# Reading an antibody interface with a helix-turn-helix regulator

The starting design is an antibody Fv with no settled position on its target, a helix-turn-helix transcriptional regulator from Alphaproteobacteria. All structures and binding outcomes here are computed, and none is measured.

Target sequence: MPKVADTSEHERDLGKLGDAIRARRQALKVSQEALADAAGINRTHMGEVERGKRNISFMSIVKIATAMDAKASDIIAEAGL

Starting design: VH: QVQLQESGPGLVKPSETLSLTCTVSGFSVSSSQVHWVRQAPGKGLEWLGVIFIDGEAKYNTPFTSRLTISVDTSKNQFSLKLSSVTAADTAVYYCARLRLISLDHWGQGTLVTVSS VL: EIVLTQSPDFQSVTPKEKVTITCRASQSVEHFLHWYQQKPDQSPKLLIKHASTLESGIPSRFSGSGSGTDFTLTINSLEAEDAATYYCQQGHSRPYTFGQGTKLEIK

In silico complex, binder last:
Amino acid sequence: MPKVADTSEHERDLGKLGDAIRARRQALKVSQEALADAAGINRTHMGEVERGKRNISFMSIVKIATAMDAKASDIIAEAGL
Amino acid sequence: QVQLQESGPGLVKPSETLSLTCTVSGFSVSSSQVHWVRQAPGKGLEWLGVIFIDGEAKYNTPFTSRLTISVDTSKNQFSLKLSSVTAADTAVYYCARLRLISLDHWGQGTLVTVSS
Amino acid sequence: EIVLTQSPDFQSVTPKEKVTITCRASQSVEHFLHWYQQKPDQSPKLLIKHASTLESGIPSRFSGSGSGTDFTLTINSLEAEDAATYYCQQGHSRPYTFGQGTKLEIK
Repeated sequence: MPKVADTSEHERDLGKLGDAIRARRQALKVSQEALADAAGINRTHMGEVERGKRNISFMSIVKIATAMDAKASDIIAEAGL
Repeated sequence: QVQLQESGPGLVKPSETLSLTCTVSGFSVSSSQVHWVRQAPGKGLEWLGVIFIDGEAKYNTPFTSRLTISVDTSKNQFSLKLSSVTAADTAVYYCARLRLISLDHWGQGTLVTVSS
Repeated sequence: EIVLTQSPDFQSVTPKEKVTITCRASQSVEHFLHWYQQKPDQSPKLLIKHASTLESGIPSRFSGSGSGTDFTLTINSLEAEDAATYYCQQGHSRPYTFGQGTKLEIK
């Protein structure tokens, strides 16, 4: 059984990650579709990731970061994680 | 110093498989995508495909049945195989690094001629 | 597939003049339009990335502008070494595509 506190904490963390990704993407002035394409990520997944609705794998974070010429560690730090 | 260098046989017979390698230095194969592009003599540039850092490859539509792109991380090498070649596959083949969604470094290219 | 159409296909130009090359995309590529220079027997060289960002080491006489579907490469005060073929390329959507090229020659 999931703990209520753990669920809320995970939702906040995924939201922070999504916000950091969105901020960088918006600075590049590129659509979610274009970023997903460049990263090799499913286009549906990209929107969910940015909204904090998908628990993405570490490799997916690396692929997204690489497409934006960033390290995954930088994106995680920007997310406050 | 970022460098990419294509290598392989310059002559391939029709119906056989064209096989090339791209040896890289100055960046990690695990931190950058490498794309393949070709140029038929006197013609423009044609994008062939990409291999992502997780080892998944995506190909331009006309090549999906004939093209294989792969990576050997222990050798800092990318590979391209194009099967069932015809004269239309005669071209200079390039590998290029993607950075900031642009192809910022290209190899010198290698000419492959498909002829009997 | 996104088609990129360059204009002109060929231009013979006098040194010191301003050269303008256009690239039109069949649908929006946002800012992911890049320009390359290719001299005979050489590989393409990135000049401008993301429509308007000059690549490091490229002379400031080169500039790019545009977004969406209409893009321009400008060479202010052409030099003899600029004789080459120029290609636009979209990196917005796979498959990535190139324009047909614009060959510049010096009069």

HC and LC mark the antibody's heavy and light chains, and residues without either mark belong to the target. Numbering runs sequentially along each chain. Each trial makes one replacement in the running best, which at first is the starting design.

## CDR-H3, CDR-H2 and CDR-L3

HC Arg99 sits in CDR-H3, and with the complex so uncertain, no partner can be assigned to it. How would you describe the impact of HC Arg99Tyr on binding? Negative, the prediction says. The placement stays unresolved, so contacts cannot explain why an aromatic ring does worse than a flexible, positively charged side chain.

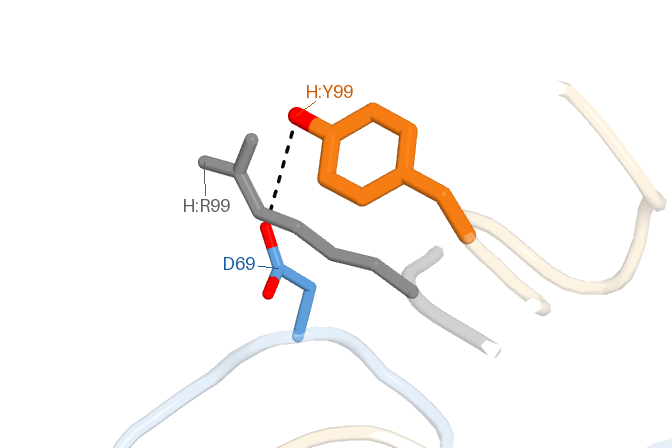
HC Arg99Tyr is shown with target Asp69, with the old side chain gray, the new one orange and the target blue. Each close-up shows one of several predicted models, with close polar atoms joined by dashes; the text goes by what most predictions agree on, which may be fewer bonds.

HC Ile101, in the same loop, also has no assignable partner. Which direction does binding move with HC Ile101Val? Downward, in the model. No reliable complex emerges. Valine keeps the branched shape but is one carbon smaller, so the lost nonpolar reach may matter.

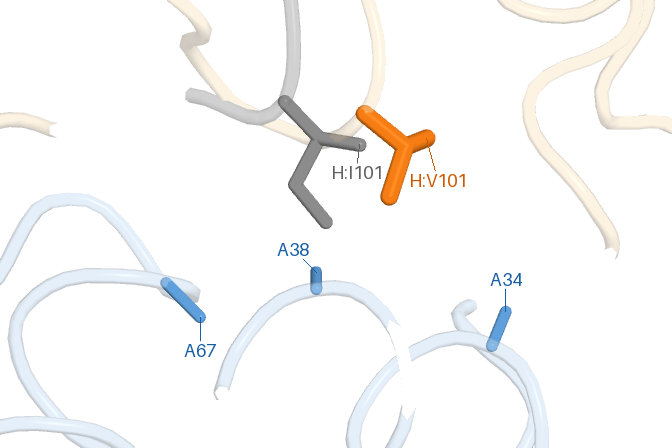
HC Ile101Val is shown with target Ala34, Ala38 and Ala67.

Return to HC Arg99, whose contacts are still unknown. Would HC Arg99Gly be considered an affinity-maturing change? No, it erodes predicted affinity, and the antibody remains unplaced. Since both a large ring and the absence of a side chain do worse, arginine's charge may be what counts.

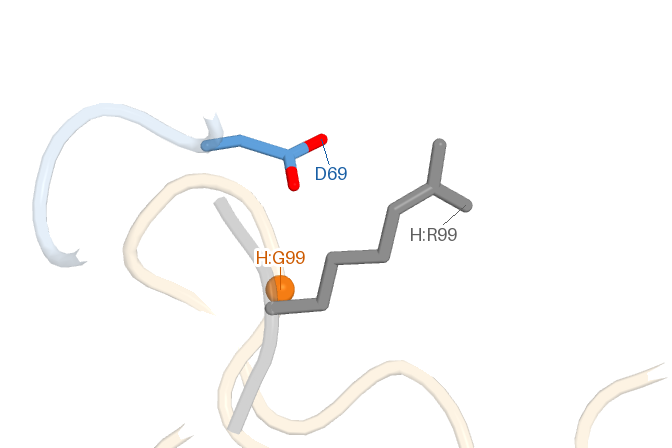
HC Arg99Gly appears with target Asp69.

HC Asp54 puts a negative charge in CDR-H2, with no established partner. True or false: HC Asp54Leu makes the antibody a weaker binder. True, it is predicted to become weaker. There is no dependable interface to inspect, but the site may prefer a carboxylate to a hydrocarbon of similar shape.

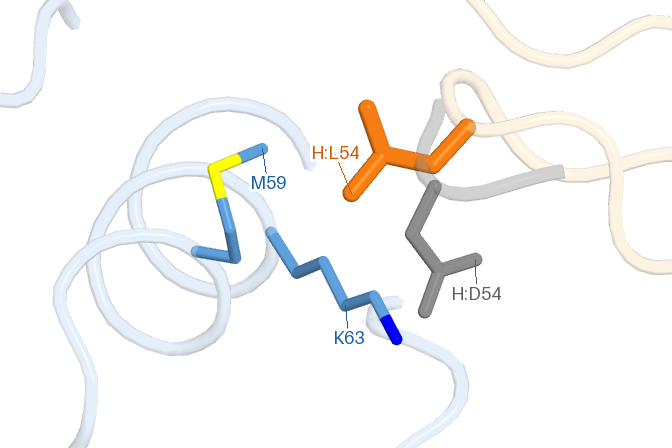
HC Asp54Leu is shown with target Met59 and Lys63.

LC Ser93 is a small polar residue in CDR-L3, its contacts equally uncertain. What impact would you expect from LC Ser93Leu? A negative one, going by the computed binding. The complex is still ill defined, so poor tolerance of nonpolar bulk is only a guess.

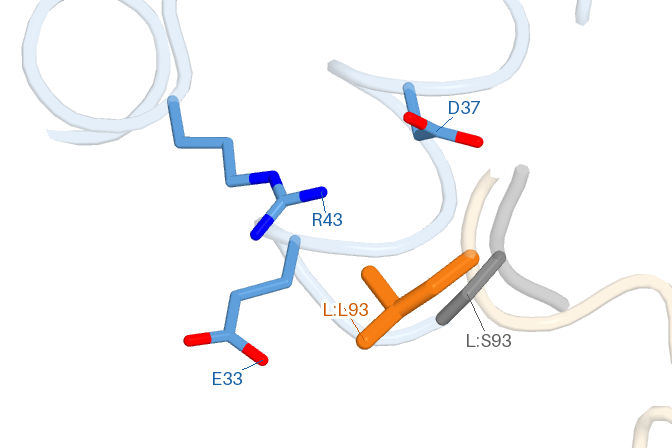
LC Ser93Leu appears with target Glu33, Asp37 and Arg43.

Back at HC Asp54, still without a known partner, glutamate would keep the charge and add a carbon. Which way does binding move with HC Asp54Glu? Downward, by prediction, and again the antibody finds no clear seat. Taken with the leucine result, this suggests that both aspartate's charge and its short length matter. The starting design remains the running best.

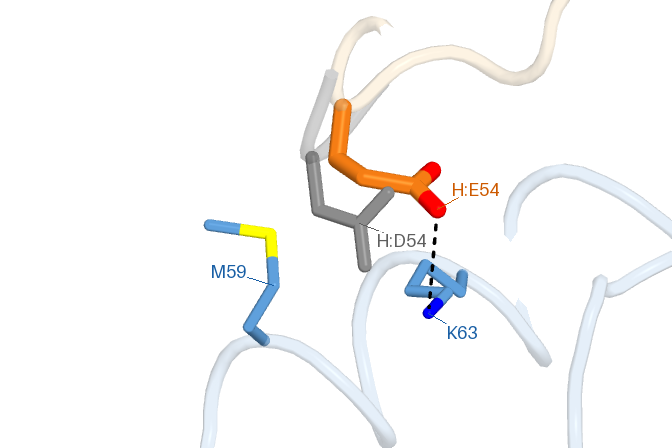
HC Asp54Glu is shown with target Met59 and Lys63.

## The base of CDR-H3 and CDR-H1

HC Leu98 lies at the start of CDR-H3, with no contact that can be trusted. Would HC Leu98Arg count as affinity maturation? Yes, predicted affinity rises, and this variant becomes the running best.

The antibody now takes a defined position, in which HC Arg98 rests against target Ala38 and hydrogen bonds to its backbone. Leucine's side chain cannot make such a bond, so arginine may help by anchoring the loop near the end of this target helix.

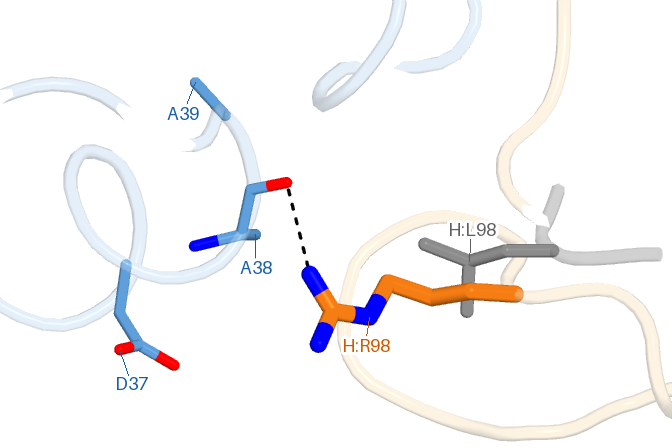
HC Leu98Arg is shown with target Asp37, Ala38 and Ala39.

In this complex, HC Ser31 of CDR-H1 only grazes target Thr66. True or false: HC Ser31Asp weakens binding. False; modelled binding barely shifts. Aspartate makes the same glancing contact, which suggests a peripheral position where the charge has little to do. The running best keeps serine.

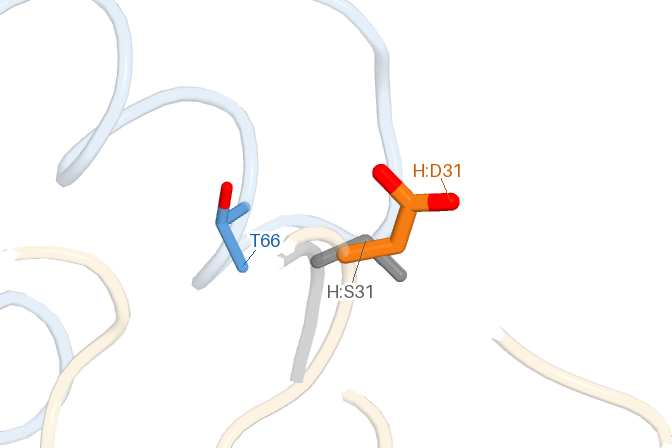
HC Ser31Asp appears with target Thr66.

## The light chain's CDR-L3 and CDR-L1

LC His92 in CDR-L3 lightly brushes target Asp37 and Arg43. How would you describe the impact of LC His92Phe? Negative, according to the model, which can no longer place the antibody reliably. Histidine's polar ring may suit these charged neighbours better than a purely nonpolar one, although such faint contacts do not establish the cause.

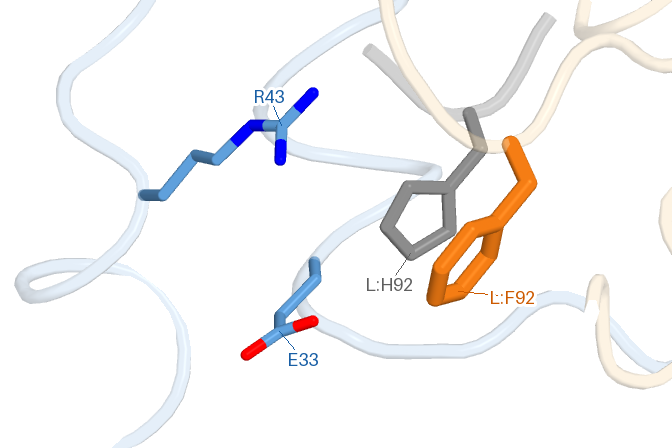
LC His92Phe is shown with target Glu33 and Arg43.

The same LC His92, at the fringe of target Asp37 and Arg43, can also be exchanged for a double ring. Which direction does binding move with LC His92Trp? Sharply downward in the prediction, and the defined complex is lost. With phenylalanine worse and the larger tryptophan far worse, limited room is a plausible explanation.

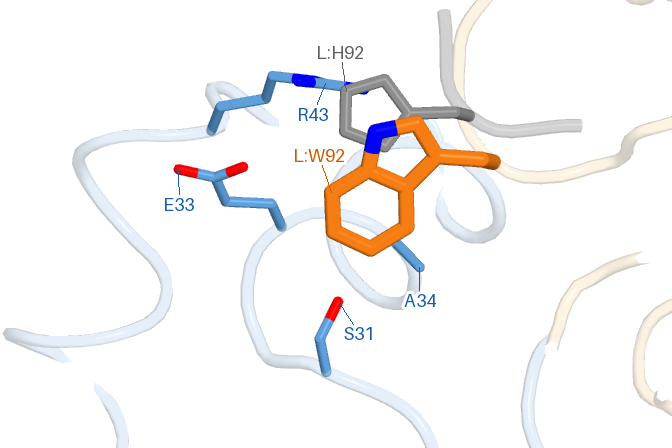
LC His92Trp appears with target Ser31, Glu33, Ala34 and Arg43.

LC Arg94 forms a salt bridge with target Asp37 and a hydrogen bond to its backbone. Would LC Arg94Phe be an affinity-maturing change? No, computed affinity falls, and the antibody's position becomes uncertain. A phenyl ring has neither a positive charge nor a hydrogen bond donor, so it probably makes a poor partner for aspartate.

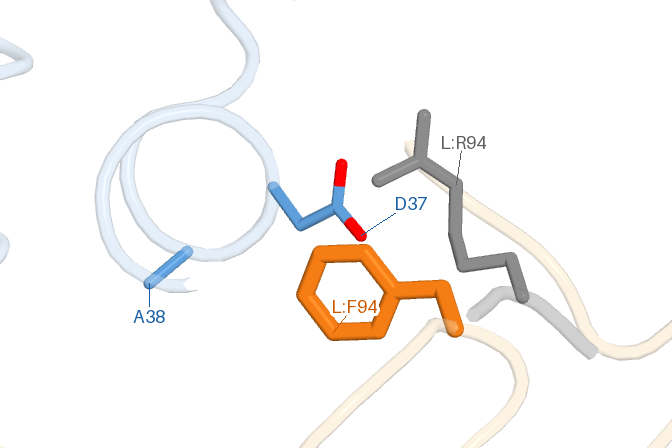
LC Arg94Phe is shown with target Asp37 and Ala38.

Lysine would preserve the charge that LC Arg94 presents to target Asp37. True or false: LC Arg94Lys makes a weaker binder. True, it is predicted to be far weaker, with no trustworthy placement.

Charge alone therefore seems insufficient. Arginine reaches farther, and its flat guanidinium group can donate hydrogen bonds across a wider span, perhaps letting it engage side chain and backbone together. LC Arg94 stays.

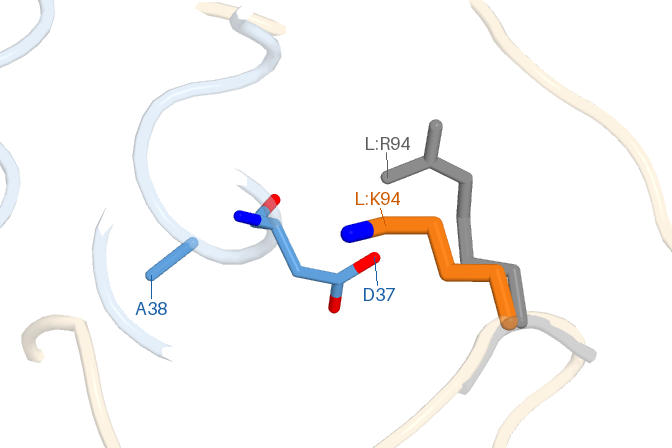
LC Arg94Lys, laid onto the earlier design's pose, is shown with target Asp37 and Ala38.

In CDR-L1, LC Phe32 lies against target Val30, in a loop, and Ala34, in the following helix. What is the impact of LC Phe32Leu? Strongly positive for predicted binding. It joins HC Arg98 in the running best.

Leucine keeps the contact with target Val30 and gives up Ala34, which LC His92 now covers. HC Leu100 comes against target Asp69, and LC His50 hydrogen bonds to the backbone of target Leu28. Meanwhile, target Asp37 loses its salt bridge with LC Arg94 and a hydrogen bond from LC Tyr96. The smaller side chain may let the whole antibody settle into a better fit, one worth more than the lost polar contacts.

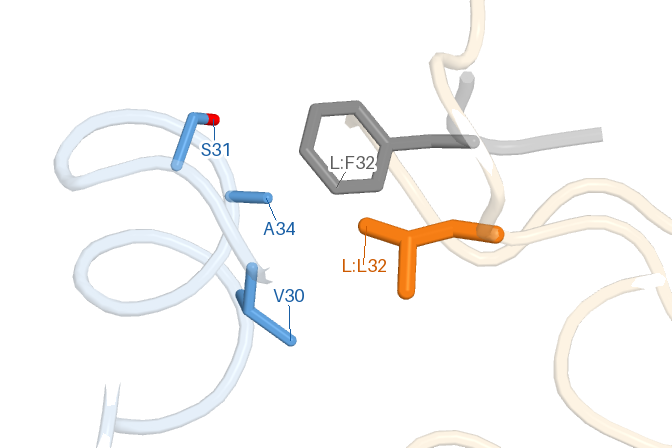
LC Phe32Leu appears with target Val30, Ser31 and Ala34.

## CDR-H3 around target Ala38

In the running best, HC Arg98 still leans on target Ala38, though without its earlier hydrogen bond. Which direction does binding move with HC Arg98Met? Upward, as modelled, and methionine is carried forward.

Methionine itself makes no lasting contact with the target. Elsewhere, HC Phe52 meets target Lys63, HC Ile101 meets target Ala38, and LC Arg94 regains its salt bridge with target Asp37. Hydrogen bonds to the target backbone are lost, from LC His50 to Leu28 and from LC Tyr96 to Asp37 and Ala38.

The benefit is therefore probably indirect. Arginine and methionine both have long, flexible stems, which may support the loop better than leucine's early fork. Methionine and leucine are never compared in the same background, however, so that reading is tentative.

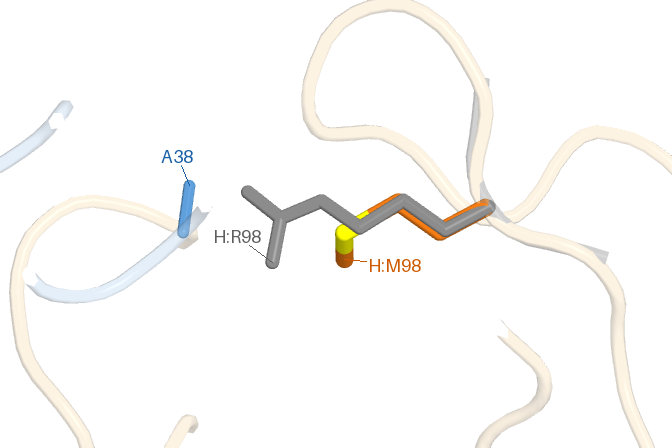
HC Arg98Met is shown with target Ala38.

HC Ile101 now nestles against target Val30 and Ala38. Would HC Ile101Phe be considered affinity-maturing? No, predicted affinity stays about flat. The ring keeps both contacts and reaches target Leu35, while HC Leu100 picks up target Met68. The added contacts do not explain the level result, though the cost of fitting a larger ring may offset them. The running best keeps isoleucine.

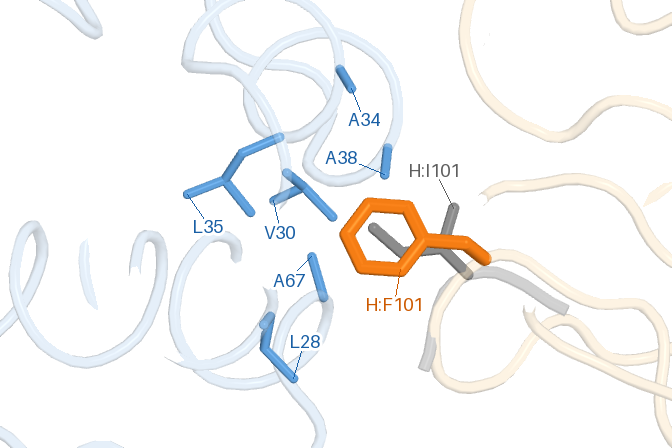
HC Ile101Phe appears with target Leu28, Val30, Ala34, Leu35, Ala38 and Ala67.

## The whole interface

The best design overall differs from the start by HC Leu98Met and LC Phe32Leu. It is predicted to bind far better than the starting design, through a well-defined interface.

Final design: VH: QVQLQESGPGLVKPSETLSLTCTVSGFSVSSSQVHWVRQAPGKGLEWLGVIFIDGEAKYNTPFTSRLTISVDTSKNQFSLKLSSVTAADTAVYYCARMRLISLDHWGQGTLVTVSS VL: EIVLTQSPDFQSVTPKEKVTITCRASQSVEHLLHWYQQKPDQSPKLLIKHASTLESGIPSRFSGSGSGTDFTLTINSLEAEDAATYYCQQGHSRPYTFGQGTKLEIK

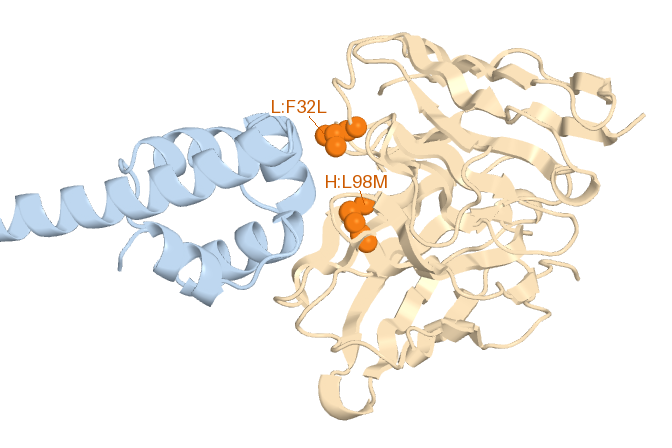
The whole final complex is shown with the target pale blue, the antibody pale orange and the side chains that differ from the start as orange spheres.

The predictions favor nonpolar packing combined with matched charges. HC Leu100, HC Ile101, LC Leu32 and LC His92 together cover target Leu28, Val30, Ala34 and Ala38. HC Phe52 lies over target Ala39, Gly40 and Lys63, and HC Ile53 over target Val62, Lys63 and Thr66. Salt bridges join LC Arg94 to target Asp37, HC Arg99 to target Asp69, and both HC Asp54 and HC Glu56 to target Lys63. Hydrogen bonds link HC Gln33 to the backbone of target Ala38, and LC Glu30 to target Ser31.

Among the side chains tried, the models prefer arginine at LC 94 and HC 99, aspartate at HC 54, leucine at LC 32 and flexible methionine at HC 98. HC 101 appears to want a nonpolar residue at least as large as isoleucine. The predictions argue against larger rings at LC 92, leucine at LC 93, and assuming that a conservative replacement is safe: lysine at LC 94, glutamate at HC 54 and valine at HC 101 all lower expected binding.